The target was the polyketide biosynthesis acyl carrier protein AcpK from Bacillus subtilis.

Target sequence: MDKQRIFEVLITNICEVLPELDGHRFEPEDQLVELGADSVDRAEIITMVLEDLSLKIPRIELSGVKNIGELAEVLYDKVQSA

Starting antibody Fv, with heavy (HC) and light (LC) chains each numbered sequentially: VH: QVQLQESGPGLVKPSETLSLTCTVSGSSLSLLKIHWVRQPPGKGLEGLGVISTRGNTYYNSALMSRVTISKDNSKSQVSLKMSSLTAADTAVYYCARYELPYALGVWGQGTTVTVSS VL: DIQMTQSPSSLSASLGDRVTISCSASQGIDDNLNWYQQKPDGTVKLLIYYASDLHSGVPSRFSGSGSGTDYTLTISSLQPEDIATYYCQQARSRSVTFGGGTKLEIK

In silico complex, binder last:
Amino acid sequence: MDKQRIFEVLITNICEVLPELDGHRFEPEDQLVELGADSVDRAEIITMVLEDLSLKIPRIELSGVKNIGELAEVLYDKVQSA
Amino acid sequence: QVQLQESGPGLVKPSETLSLTCTVSGSSLSLLKIHWVRQPPGKGLEGLGVISTRGNTYYNSALMSRVTISKDNSKSQVSLKMSSLTAADTAVYYCARYELPYALGVWGQGTTVTVSS
Amino acid sequence: DIQMTQSPSSLSASLGDRVTISCSASQGIDDNLNWYQQKPDGTVKLLIYYASDLHSGVPSRFSGSGSGTDYTLTISSLQPEDIATYYCQQARSRSVTFGGGTKLEIK
């Protein structure tokens, strides 16, 4: 699974949790908080993404990312090493 | 290289229920949004509805009382059912995969359905 | 549902011509406007997404422009393989809707 597919999985789950973002043009620099995701939304998005990617890692391993582009990069690295 | 293939009965009678299947290959269906679109003879494309990765469905308003979309991820199949058929439901029926949340990037070849007495 | 109005409904042009096709939405769609090509055999392909972004593998003679409610597809130099019907489609809502189509023929 390449980086583009990881980003697509991420965007898909963001829109499932925040349906008002349907049709939003996502950029790697977008931040979930600035897109309107509260802490419950962010946890739900991450949980759903990890499930879709079949990643069994604790969320702490995704800490320190600033935006959805960095999140996708970390997810890609985890998928490659799983 | 996601691929979609529609299948269905070809000829159906008025008042019956149409059942169509879209078979997905090249990716897990659990990661895809699938739309159904139809085209009556000599007319334009008409969206019917979408099923999300999580199985939530959204229908175009004109047909929502008669259309049901469902899926079975383990069989890589999306189903369209349409009740109370009339001659106006004669069309080519397509399934299409949403590429990112932006557009329908992958289309099936279409399956022709004729509703006739 | 958002209504899409497409014009012209048919168009005849010579090889090498610049061709434009217009699409208007009943409300603002924030560049969530896609263009599709349907060949005479019924095959449908995505050309343009997000109003102006070229889909992978689409020739650079195709371009899209517009904003708000009004959008345009342009073919800069018409080729024989461009004989098709072209559709705009809004993706602002989950109830996606299409324009009525523009049948393009070569003189």

All structures and effects on binding were computed from predicted interfaces, not measured.

The first variant combined HC Ser52Thr with LC Ser93Gly, and predicted affinity decreased. HC Ser52 had formed a hydrogen bond with target Glu16, while LC Ser93 had no consistent contact. The variant could not be placed reliably on the target, so its contacts offered no explanation and neither mutation could be singled out. The starting Fv remained the working design.

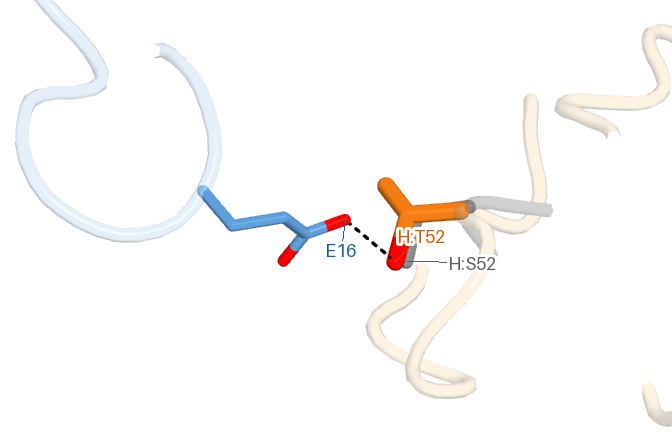
HC Ser52Thr beside target Glu16, with the old side chain in gray, the new one in orange and the target in blue. These views use one predicted model apiece and draw its polar contacts as dashes; a bond that most other predictions lack is treated as absent in the text.

HC Ser27Asp, in CDR-H1, was computed to be favorable. Serine had only grazed target Arg5, a helix residue, whereas aspartate formed a salt bridge with it, and this pairing of opposite charges probably drove the gain. Elsewhere, HC Tyr102 and LC Arg94 gained hydrogen bonds to the backbones of target His24 and Cys15, respectively, and the tyrosine settled against target Phe26. The variant became the working design.

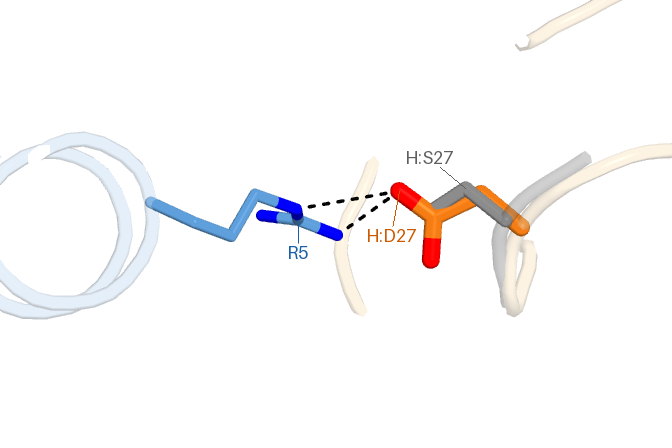
HC Ser27Asp with target Arg5.

With HC Leu31Asn and HC Tyr102Trp, predicted affinity decreased sharply. The leucine had rested against target Asp52, and the tyrosine against target His24 and Phe26. No dependable binding arrangement emerged for the variant. Either the loss of nonpolar surface in CDR-H1 or the bulkier ring in CDR-H3 could have spoiled the fit, and both mutations were dropped.

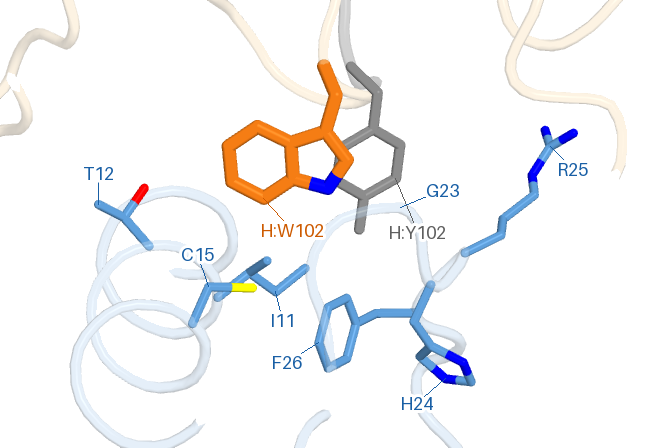
HC Tyr102Trp, overlaid on the earlier design's pose, with target residues including Gly23, His24, Arg25 and Phe26.

HC Leu100Ile, in CDR-H3, left predicted affinity essentially unchanged. Isoleucine lay against target Glu8 and Ile11 just as leucine had, suggesting that this patch of helix accepted either shape of aliphatic side chain. The working design kept leucine.

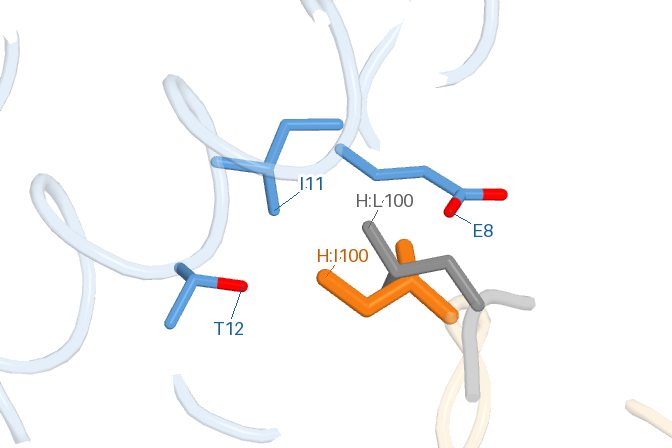
HC Leu100Ile with target Glu8, Ile11 and Thr12.

LC Tyr50Glu, in CDR-L2, was computed to be strongly unfavorable. Tyrosine had packed against target Arg25. Although glutamate could in principle pair with arginine, the variant yielded no reliable complex and was discarded. The broad aromatic face may have mattered more than another negative charge, particularly as LC Asp53 already supplied a salt bridge to that arginine.

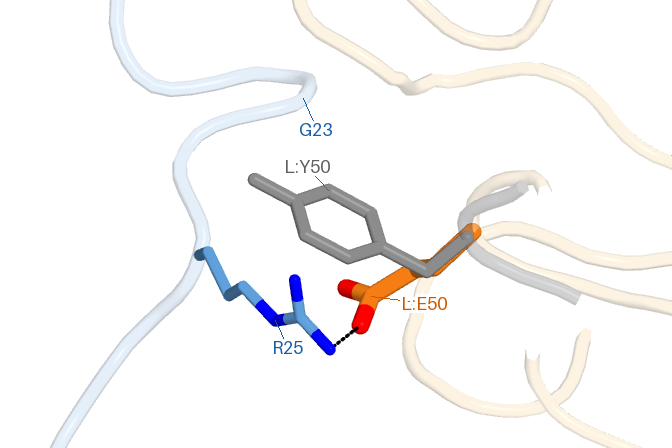
LC Tyr50Glu with target Gly23 and Arg25.

HC Thr53Ser and HC Asn56Ser, both in CDR-H2, together decreased predicted affinity. The packing of HC Thr53 against target Thr12 dwindled to a marginal contact, consistent with the loss of a methyl group, while HC position 56 only brushed target Glu16 before and after. HC Arg54 also lost its packing with target Glu16, HC Tyr102 its packing with target Phe26, and LC Arg94 its hydrogen bond to the target Cys15 backbone. The smaller side chains may have loosened the wider interface, and neither was kept.

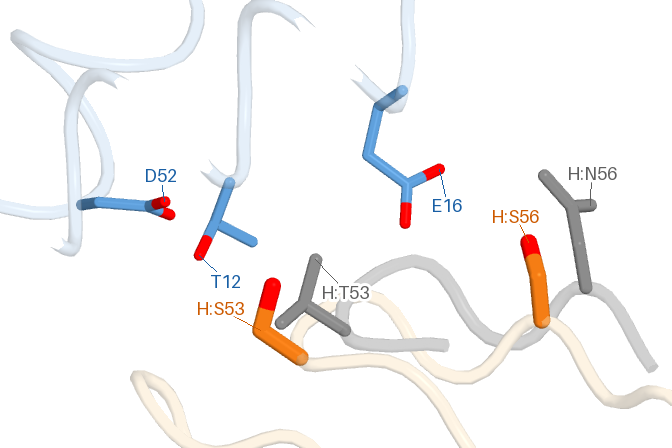
HC Thr53Ser and HC Asn56Ser with target Thr12, Glu16 and Asp52.

Pairing HC Leu100Asn with LC Tyr50Asp produced a large decrease in predicted affinity. The original residues had packed against target Glu8 and Ile11 and against target Arg25, respectively, but the variant's placement was too uncertain to assign new contacts. The result echoed the earlier acidic replacement of LC Tyr50, so any separate cost of a polar residue at HC position 100 was unresolved. The working design was unchanged.

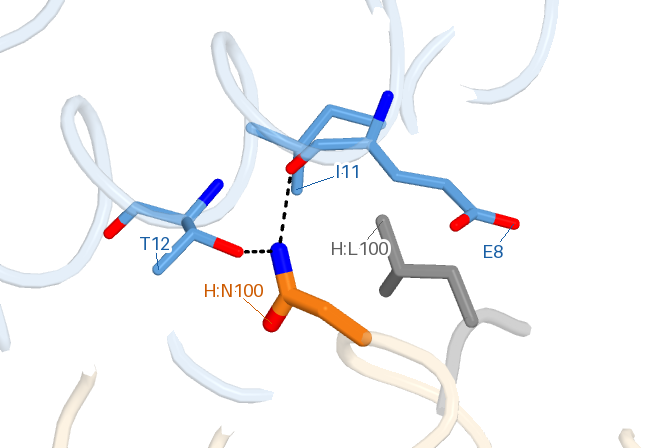
HC Leu100Asn with target Glu8, Ile11 and Thr12.

HC Leu100Ile, now accompanied by HC Ala103Gly, was computed to be favorable, and both mutations were carried forward. Isoleucine retained the packing with target Ile11 and engaged target Glu8 through a backbone hydrogen bond instead of packing. HC position 103 had no consistent contact in either form, and HC Tyr102 lost its hydrogen bond to target His24 and its packing with target Phe26. The contacts did not clearly explain the gain. Because isoleucine alone had been neutral, glycine appeared to be involved, perhaps by letting CDR-H3 adjust its conformation.

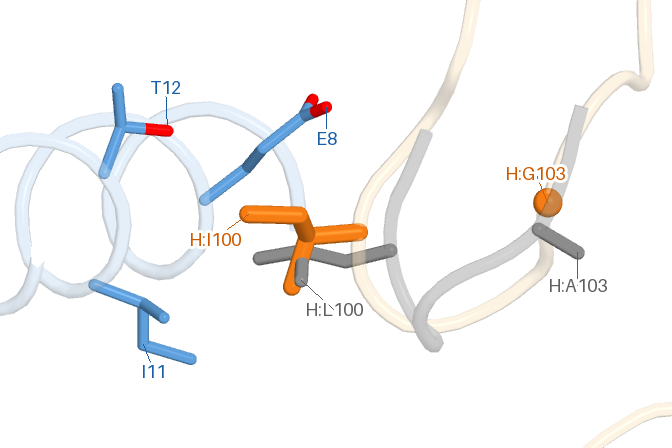
HC Leu100Ile and HC Ala103Gly with target Glu8, Ile11 and Thr12.

With HC Ser52Thr and HC Pro101Leu, predicted affinity increased. Proline had only skimmed target Gln4, whereas leucine packed against target Phe7 and Glu8. Neighboring HC Ile100 exchanged its backbone hydrogen bond to target Glu8 for packing, and HC position 52 stayed in marginal contact with target Glu16. Leucine's longer nonpolar reach toward the helix was a plausible cause, although it was not tested alone. Both mutations entered the working design.

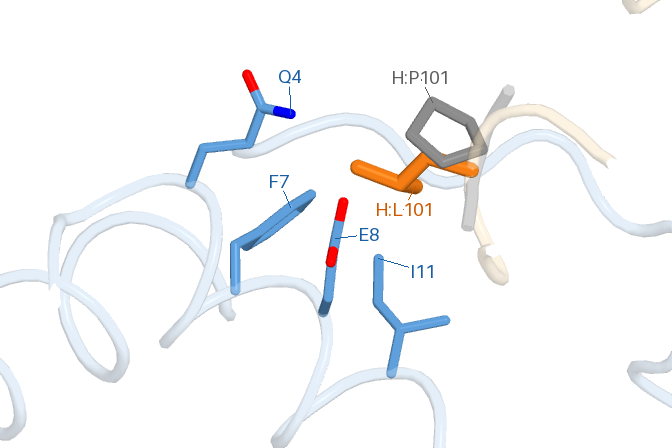
HC Pro101Leu with target Gln4, Phe7, Glu8 and Ile11.

The combination of HC Leu32Ile and LC Arg94Lys was computed to be unfavorable. In CDR-L3, arginine had formed salt bridges with target Glu16 and Asp22, packed against the latter and hydrogen-bonded to the target Cys15 backbone. Lysine preserved only the Asp22 salt bridge. HC position 32 remained at the fringe of target Arg5, and HC Tyr102 lost its packing with target Gln4. Lysine's amine probably could not span as many partners as the guanidinium group, though the HC mutation may also have contributed. Neither was retained.

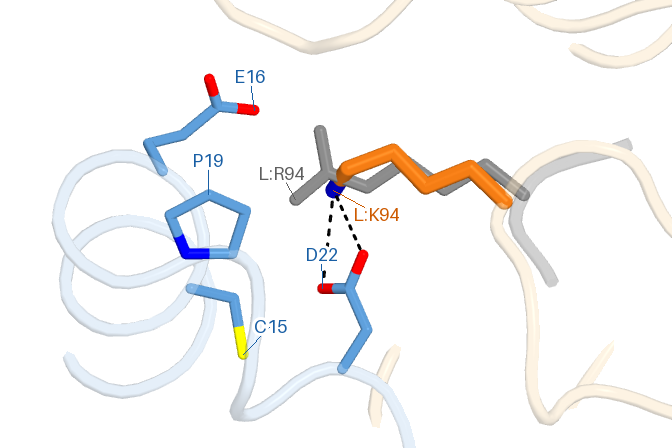
LC Arg94Lys with target Cys15, Glu16, Pro19 and Asp22.

HC Asp27Gln caused predicted affinity to decrease steeply. The salt bridge to target Arg5 gave way to a glancing contact. Serine and glutamine, both polar but neutral, had now each fared worse than aspartate in single-mutation comparisons, which pointed to negative charge as the useful property here. Aspartate stayed in the working design.

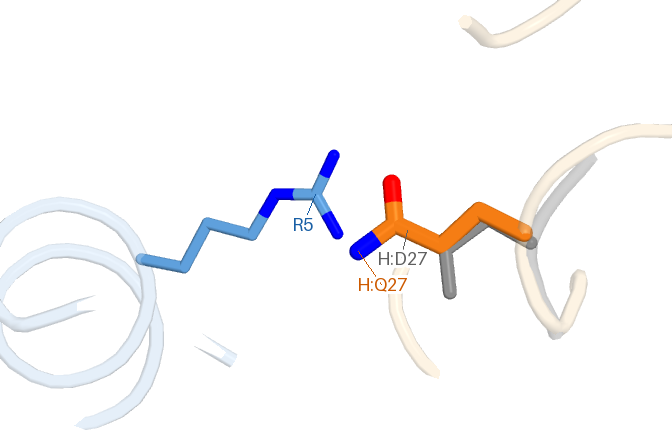
HC Asp27Gln with target Arg5.

HC Leu101Pro and HC Tyr102Phe were jointly computed to be unfavorable. Restoring proline removed the packing against target Phe7 and Glu8 and left only a slight touch on target Gln4. Phenylalanine, which lacks the tyrosine hydroxyl, lost both the hydrogen bond and the packing with that glutamine. HC Ile100 regained its backbone hydrogen bond to target Glu8, apparently without making up the difference. Either mutation could have been responsible, and both were set aside.

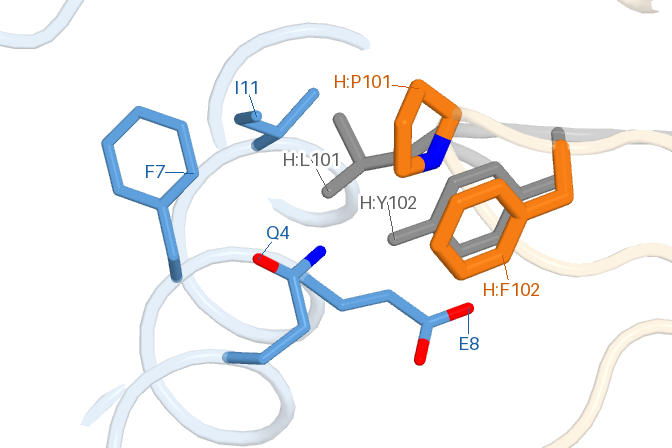
HC Leu101Pro and HC Tyr102Phe with target Gln4, Phe7, Glu8 and Ile11.

When HC Thr52Lys was combined with HC Tyr102Glu, predicted affinity decreased greatly. Threonine had lightly contacted target Glu16, and tyrosine had hydrogen-bonded to and packed against target Gln4. The variant had no well-defined position on the target. Lysine may have been too long for its site, or glutamate may have been repelled by target Glu8, but no contacts were available to test either idea. The variant was not adopted.

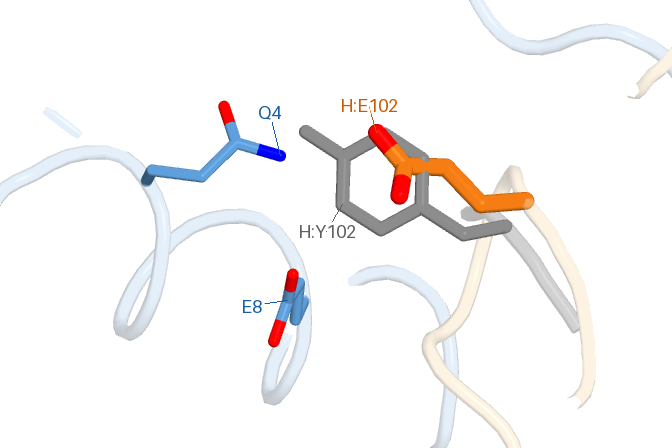
HC Tyr102Glu with target Gln4 and Glu8.

HC Lys33Arg together with HC Arg97Leu increased predicted affinity. At HC position 33, lysine had made no consistent contact, whereas arginine formed a salt bridge with target Asp22. HC Arg97 had paired with target Glu8 but also sat near the like charge of target Arg5, and leucine contacted neither. The new salt bridge, relief of repulsion, or both could have accounted for the gain. In addition, HC Thr52 gained a hydrogen bond and packing with target Glu16, and HC Leu101 reached target Ile11. Salt bridges from HC Arg54 to target Glu51 and from LC Arg94 to target Glu16 were lost, as was the packing of HC Tyr102 with target Gln4. This variant became the working design.

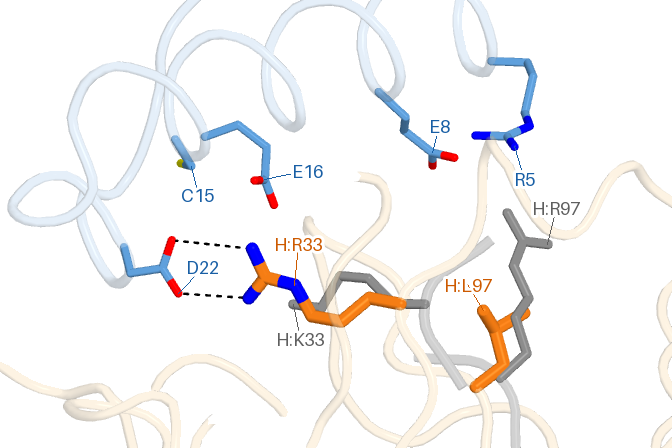
HC Arg97Leu and HC Lys33Arg with target Arg5, Glu8, Cys15, Glu16 and Asp22.

LC Tyr50Gly with LC Arg94Ile was computed to be highly unfavorable. Glycine, having no side chain, scarcely reached target Arg25. Isoleucine still lay against target Asp22 but could form neither the salt bridge to it nor the hydrogen bond to the target Cys15 backbone. HC Arg54 recovered its salt bridge with target Glu51, while HC Leu101 lost its packing with target Ile11. Weaker engagement of the target loop by both LC residues was a likely explanation, and the mutations were rejected.

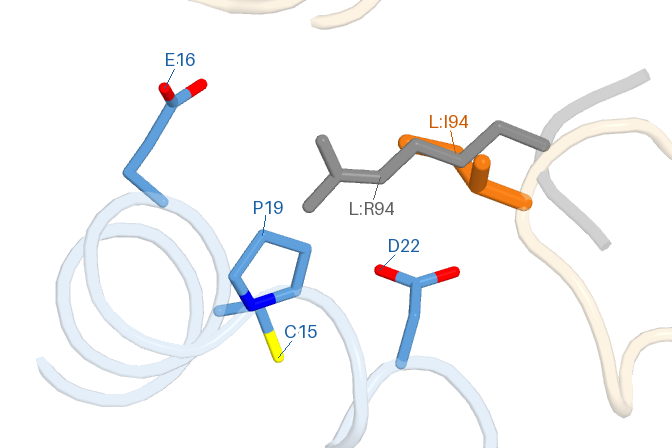
LC Arg94Ile with target Cys15, Glu16, Pro19 and Asp22.

The best design overall carried HC Ser27Asp, Lys33Arg, Ser52Thr, Arg97Leu, Leu100Ile, Pro101Leu and Ala103Gly, with the LC unchanged. It was computed to be far more favorable than the starting Fv, and its interface was predicted with confidence.

Final design: VH: QVQLQESGPGLVKPSETLSLTCTVSGDSLSLLRIHWVRQPPGKGLEGLGVITTRGNTYYNSALMSRVTISKDNSKSQVSLKMSSLTAADTAVYYCALYEILYGLGVWGQGTTVTVSS VL: DIQMTQSPSSLSASLGDRVTISCSASQGIDDNLNWYQQKPDGTVKLLIYYASDLHSGVPSRFSGSGSGTDYTLTISSLQPEDIATYYCQQARSRSVTFGGGTKLEIK

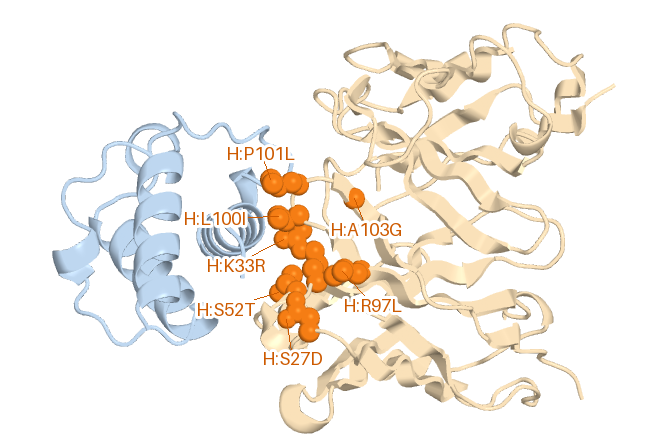
The final complex, with the target in pale blue, the binder in pale orange and side chains that differ from the start as orange spheres.

Against AcpK, the predictions favored matched charges around a patch of nonpolar packing. The clearest evidence, from single mutations, supported aspartate at HC position 27 opposite target Arg5 and tyrosine at LC position 50 against target Arg25. Paired mutations supported arginines at HC position 33 and LC position 94 facing target Asp22, and aliphatic side chains at HC positions 100 and 101 over target Phe7, Glu8 and Ile11. They also suggested glycine at HC position 103, an uncharged residue at HC position 97, and keeping HC Thr53 and Tyr102 beside target Thr12 and Gln4, respectively.

The modelled interface further included HC Thr52 and Asn56 hydrogen-bonded to target Glu16, HC Leu31 against target Asp52, and HC Arg54 spanning target Asn13, Glu16, Met48 and Asp52. LC Asn32, Asp53 and Arg92 engaged the target loop but, like HC Arg54, were never varied. The predictions disfavored neutralizing HC Asp27 or making LC Tyr50 acidic and, with the lesser certainty of paired changes, replacing LC Arg94 or HC Tyr102, shrinking CDR-H2 side chains, or exchanging packing residues for small or polar ones.